Client: The target is the bacterial acetone carboxylase gamma subunit: MNNQQMEEYKLLVEGQLPWPQTKNLMSSYKDRDRFFKILEIYQDKVEWDEKILLPIGEHLFIVQKGNQRIVKCTCGHEFGDYRKNWKFQAVLRLRNTVEDLESIYPHSDVCDPSWMEIREFICPGCGTLLEIEACSPGFPITFDFCPDLEGFYSEWLNHPL

The starting binder is this nanobody, with residues numbered sequentially along each chain: EVQLQASGGGLVQAGGSLRLSCAASGSVRKVNLWAWYRQSPGKERELVAKSLNGRTYYADSVKGRFTISNDAAKNTVDLQMNSLKPEDTAVYYCNALVVYREGGRLDPGFVWGQGTQVTVSS

Consultant: Every structure and outcome here comes from prediction, with nothing measured.

Client: In the first trial, is the nanobody with R29H and L52Y going to bind the target worse?

Consultant: Yes, far worse, by prediction. Binder Leu52 rests against target Trp115, Met116 and Cys135, while binder Arg29 only grazes the target. Tyrosine may be too bulky for that hydrophobic patch, but the variant has no reliable pose, and either mutation could be responsible.

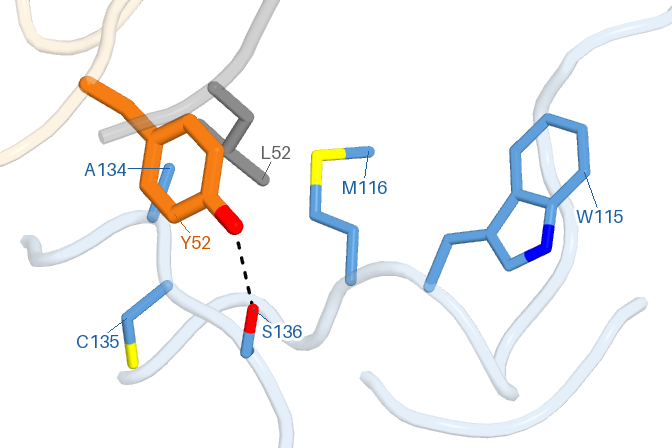
L52Y beside target Trp115, Met116 and Cys135, with the old side chain gray, the new one orange and target residues blue. These views use one predicted model apiece and draw its polar contacts as dashes; the text follows the consensus of the predictions, so the two can differ.

Client: True or false: S27L with K50R changes binding very little.

Consultant: False; predicted binding deteriorates. Binder Ser27 hardly reaches the target, but Lys50 hydrogen-bonds to the backbone of target Asp109 and lies against Trp115. Arginine keeps the charge, yet its broader tip may fit less well. The new contacts are uncertain.

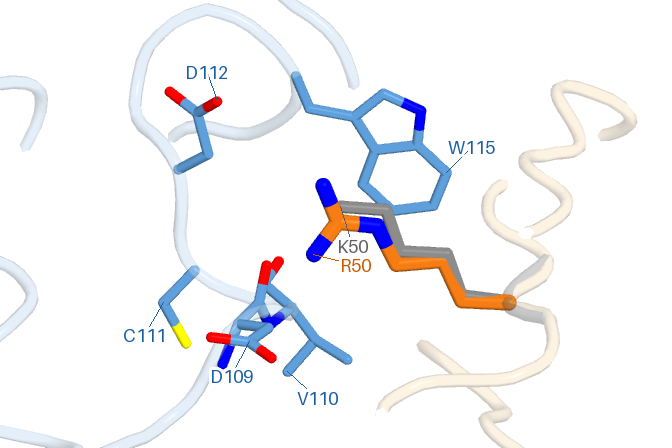
K50R, overlaid on the earlier design's pose, near target Asp109, Val110 and Trp115.

Client: Explain briefly how N32K with L106E changes binding.

Consultant: It sharply erodes predicted binding. Binder Asn32 touches target Ala134, and binder Leu106 meets target Leu130 and Glu131. The variant cannot be placed confidently, though a glutamate beside target Glu131 plausibly brings repulsion.

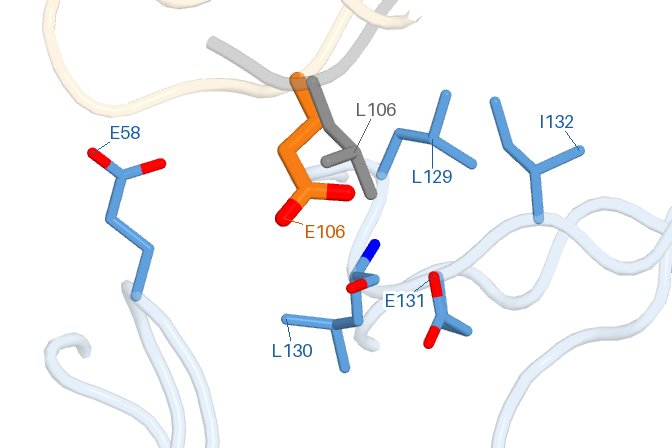
L106E near target Leu130, Glu131 and Ile132.

Client: Is binding diminished with R101S and P108A?

Consultant: No; it is predicted to be enhanced. Binder Arg101 only brushes target Glu14, whereas serine hydrogen-bonds to target Glu58. Binder Ala108 keeps proline's contact with target Ile132 and adds Tyr105. Target Asp109 also changes partners, gaining a hydrogen bond from binder Tyr37 while losing one from Lys50 and its contact with Leu47. Removing the rigid proline may let the CDR3 loop settle differently. Both mutations carry forward as the current lead.

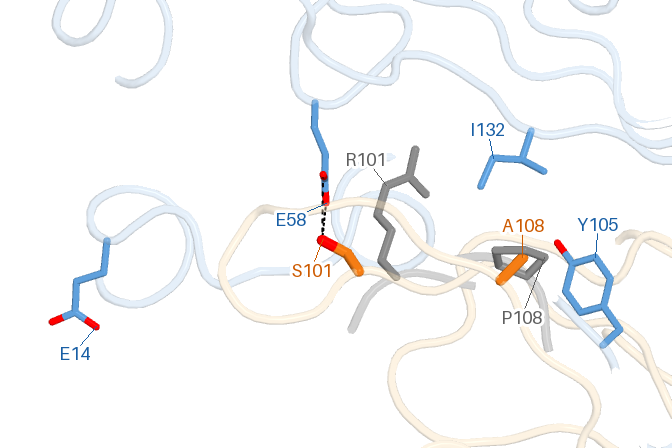
R101S and P108A with target Glu14, Glu58, Tyr105 and Ile132.

Client: If the current lead acquires L97A and G104E, which way would binding move?

Consultant: Downward, the prediction says. Binder Ala97 still touches target Tyr105, though with less hydrophobic surface to offer than leucine. At binder position 104, a faint contact becomes a backbone hydrogen bond to target His59. However, binder Tyr37 loses its bond to target Asp109, and binder Leu106 leaves target Ile132, losses that may outweigh the gains.

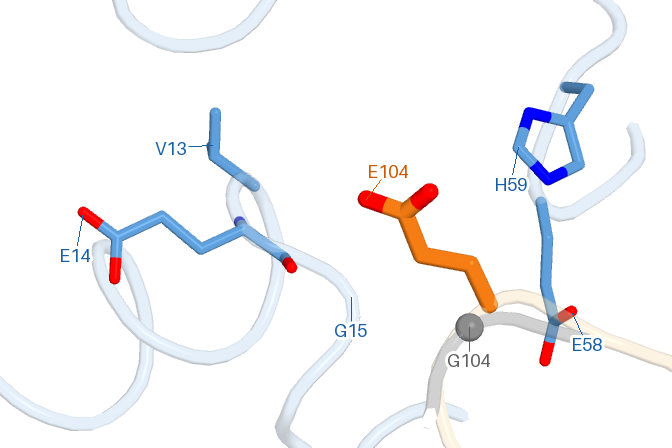
G104E near target Glu14, Glu58 and His59.

Client: Is the variant with L52F and N53F going to bind worse?

Consultant: Yes, it is expected to bind far worse. Binder Leu52 nestles among target Trp115, Met116, Ala134 and Cys135, and binder Asn53 meets target Phe139. No dependable pose emerges. With the tyrosine trial, this suggests that rings fit poorly at binder position 52, although neither appears alone.

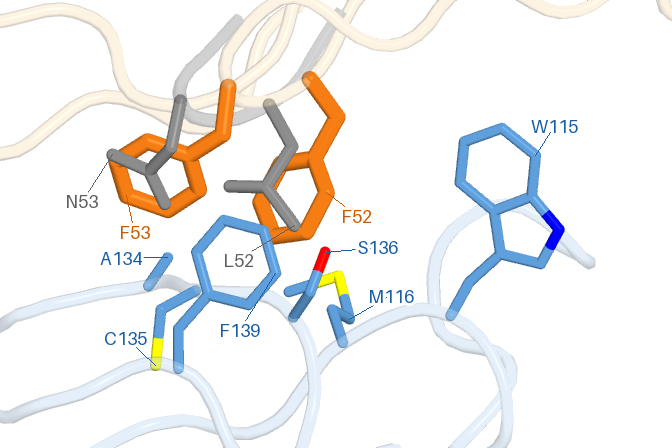
L52F and N53F near target Trp115, Met116, Cys135 and Phe139.

Client: True or false: N53G with E102A changes binding very little.

Consultant: True, as modelled. Glycine gives up binder Asn53's contact with target Phe139, and binder position 102 has no lasting contact either way. Binder Leu97 picks up target Ile118. The lost contact seems dispensable or offset, and the current lead stays.

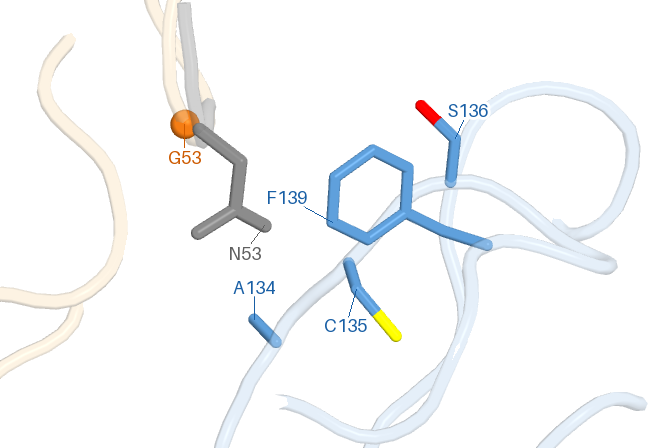
N53G near target Ala134, Ser136 and Phe139.

Client: What do L33V and L52M do?

Consultant: They boost predicted binding. Both keep their partners: target Val110, Trp115 and Met116 for binder Val33, and target Trp115, Met116, Ala134 and Cys135 for binder Met52. Nearby, binder Lys50 and Asn53 gain hydrogen bonds to the backbones of target Val110 and Ala134, respectively. A smaller valine and a flexible methionine may let the surfaces fit more closely. Both join the current lead.

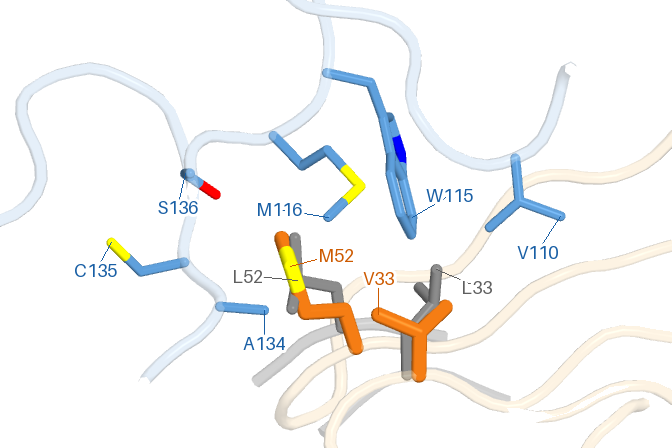
L52M and L33V with target Val110, Trp115, Met116 and Cys135.

Client: Is binding diminished with V99S and F110W?

Consultant: Yes, predicted binding is diminished. Binder Val99 presses against target Ile132, which the small, polar serine scarcely reaches. Binder Trp110 retains phenylalanine's contacts with target Tyr105, Val110 and Cys111 but drops Ser108, and binder Asn32 loses target Glu133. Poorer hydrophobic cover for target Ile132 is one plausible cause.

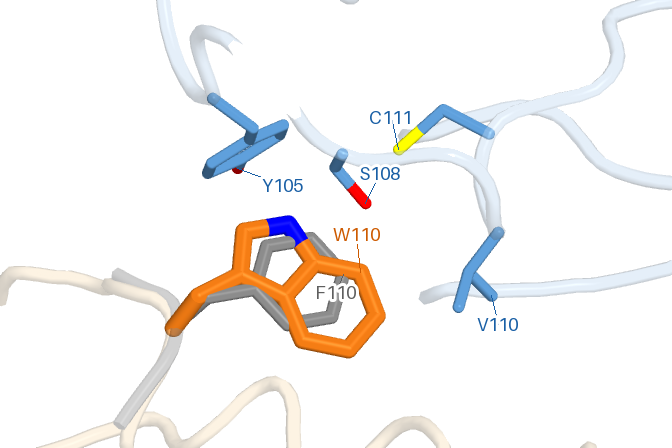
F110W with target Tyr105, Ser108, Val110 and Cys111.

Client: Suppose the current lead takes on V33M and D107Y. Where would binding go?

Consultant: Steeply downward, by prediction. Of valine's three target partners, binder Met33 keeps only Trp115. Binder Lys50 loses its bond to target Val110, and binder Tyr37 its packing against target Asp109. Binder position 107 merely skims target Ile132 before and after, so I suspect the longer methionine disturbs its neighbours.

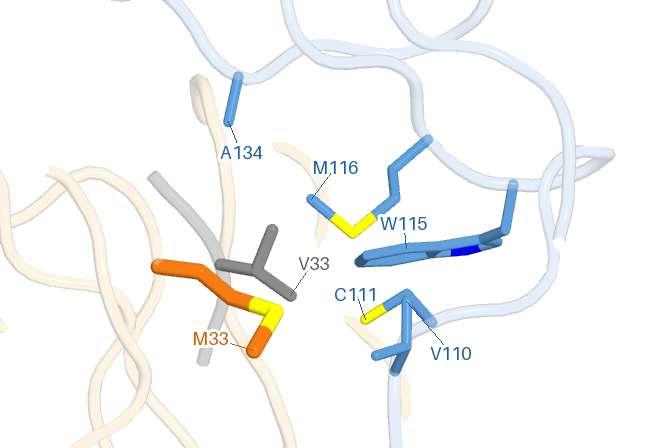
V33M near target Val110, Trp115 and Met116.

Client: Will the variant with K30N and M52L bind worse?

Consultant: Yes, far worse in the model. Binder Lys30 forms a salt bridge with target Glu131 and a hydrogen bond to the backbone of Ile132. Neutral asparagine cannot supply that bridge, and leucine may undo methionine's fit near target Trp115. Without a trustworthy pose, both remain inferences.

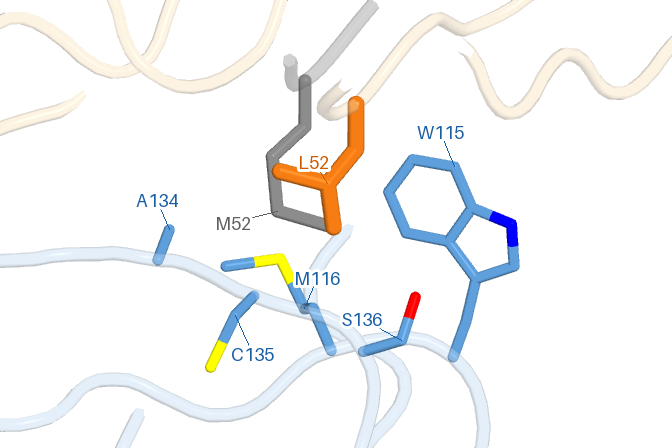
M52L near target Trp115, Met116, Ala134 and Cys135.

Client: True or false: R29K with Y57F makes very little difference.

Consultant: False; computed binding deteriorates greatly. In the current lead, binder Arg29 lies against target Trp19 and forms a salt bridge with Glu131, while binder Tyr57 touches target Trp115. Lysine lacks arginine's flat guanidinium group, and phenylalanine lacks tyrosine's hydroxyl. Either could matter, but the variant's placement is unresolved.

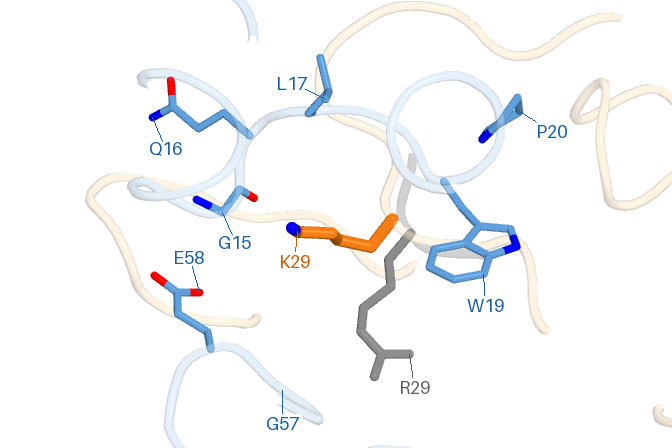
R29K near target Gln16, Trp19 and Glu58.

Client: Briefly, how do V28I and L97V change binding?

Consultant: They severely erode predicted binding. Binder Val28 just grazes target Pro20, and binder Leu97 sits against target Tyr105. There is no reliable new pose, but this and the alanine trial hint that binder position 97 needs leucine's reach.

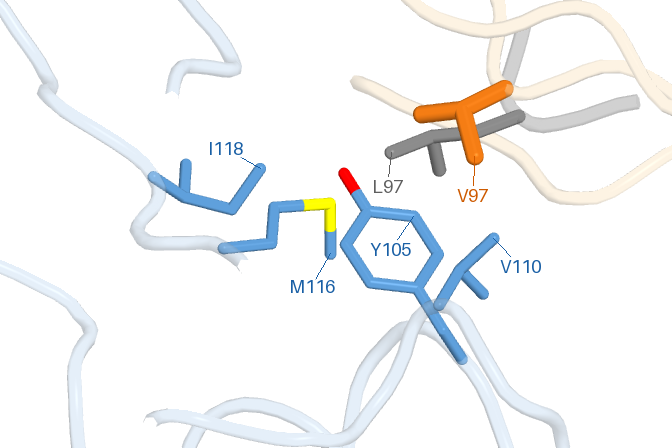
L97V near target Tyr105, Val110, Met116 and Ile118.

Client: Is binding diminished with R29F and M52L?

Consultant: Yes, greatly, according to the prediction. Phenylalanine cannot reproduce binder Arg29's salt bridge to target Glu131, and the variant's contacts are uncertain. Both returns to binder Leu52 coincide with losing a charged CDR1 residue, so leucine's own cost is unknown.

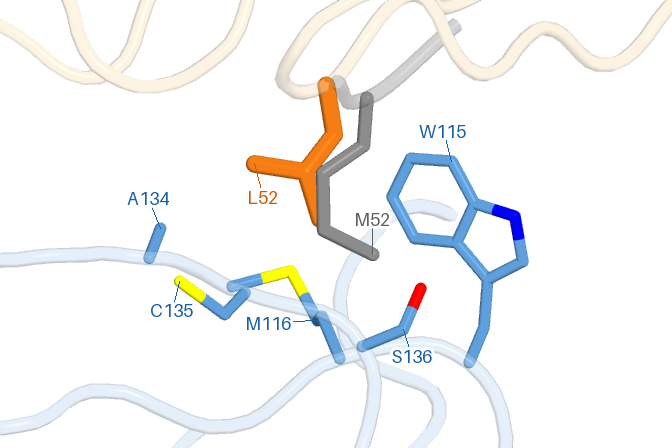
M52L beside target Trp115, Met116 and Cys135.

Client: If the current lead acquires K30R and S101R, which direction would binding move?

Consultant: Far downward, as computed. Binder Arg30 keeps lysine's bonds to target Glu131 and Ile132. Binder Arg101 replaces serine's hydrogen bond to target Glu58 with a salt bridge and also touches Gly15, while binder Asn32 loses target Glu133. These contacts do not explain so large a drop.

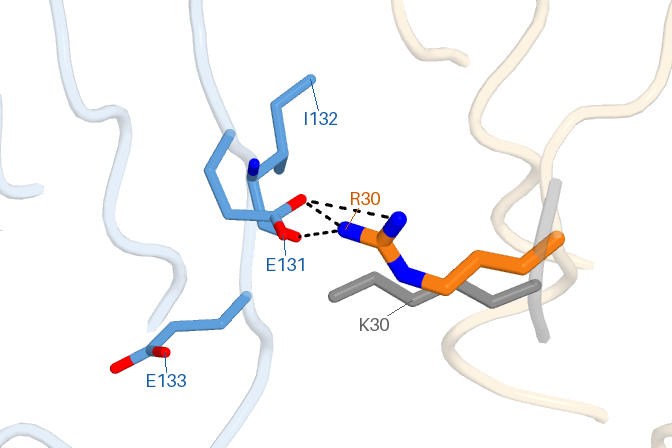
K30R with target Glu131, Ile132 and Glu133.

Client: Is the variant with S27W and L106H going to bind worse?

Consultant: Yes, predicted binding is much worse. Binder Ser27 now sits against target Pro18, and binder Leu106 against target Leu129, Glu131 and Ile132. Tryptophan may crowd the first site, and histidine may be too polar for the second, though no convincing pose is available to check.

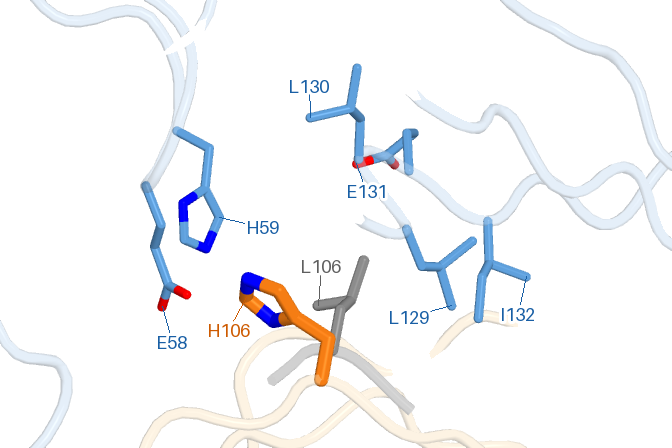
L106H near target Leu129, Glu131 and Ile132.

Client: True or false: G103L with F110D changes binding very little.

Consultant: False; predicted binding improves. Binder Asp110 keeps target Tyr105 and trades Ser108, Val110 and Cys111 for Pro106 and His107, hydrogen-bonding to that histidine, a suitable partner for a carboxylate. Binder Leu103 brushes target Gln16, where glycine has no stable contact. Binder Val33 shifts from target Val110 and Trp115 to Tyr105, binder Leu47 gains target Asp109 and Val110, and binder Ser101 loses its bond to target Glu58. The aspartate may drive the gain, but it is not isolated. Both mutations are kept.

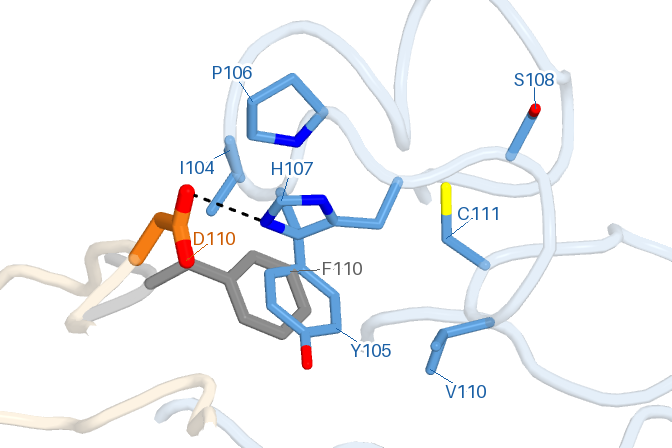
F110D with target Tyr105, Pro106, His107 and Val110.

Client: Which design is best overall?

Consultant: The one carrying L33V, L52M, R101S, G103L, P108A and F110D. It is predicted to bind far better than the start, with moderate confidence in its interface. Its sequence is: EVQLQASGGGLVQAGGSLRLSCAASGSVRKVNVWAWYRQSPGKERELVAKSMNGRTYYADSVKGRFTISNDAAKNTVDLQMNSLKPEDTAVYYCNALVVYSELGRLDAGDVWGQGTQVTVSS

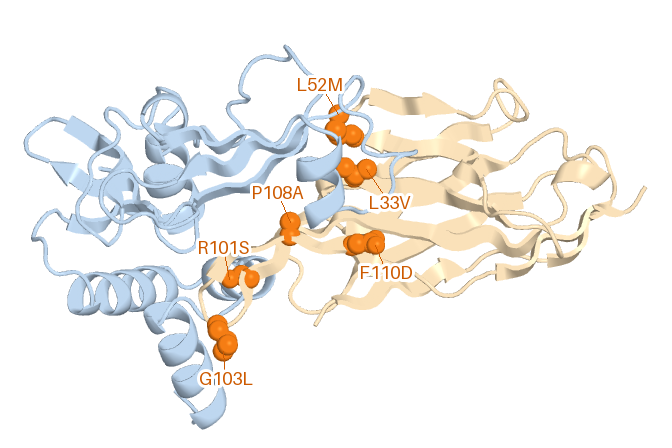
The final complex, with the target pale blue, the binder pale orange and side chains that differ from the start as orange spheres.

Client: What does this target want from a binder?

Consultant: The predictions favor positive charge in CDR1, specifically binder Arg29 and Lys30 facing target Glu131, with the arginine also reaching target Trp19 and Glu58. They favor moderately sized hydrophobic side chains: binder Met52 against target Trp115 and Met116, binder Val33 and Leu97 against target Tyr105, and binder Val99, Leu106 and Ala108 around target Ile132. Hydrogen bonds complete the interface, from binder Tyr37 and Lys50 to the target's Asp109 loop and from binder Asp110 to target His107.

On the binder, they prefer serine to arginine at 101, and disfavor rings at 52, methionine at 33, shorter side chains at 97 and polar ones at 99 or 106. Even swapping lysine and arginine at 29, 30 or 50 accompanies weaker predicted binding. Because every mutation comes paired with another, each of these preferences remains an inference.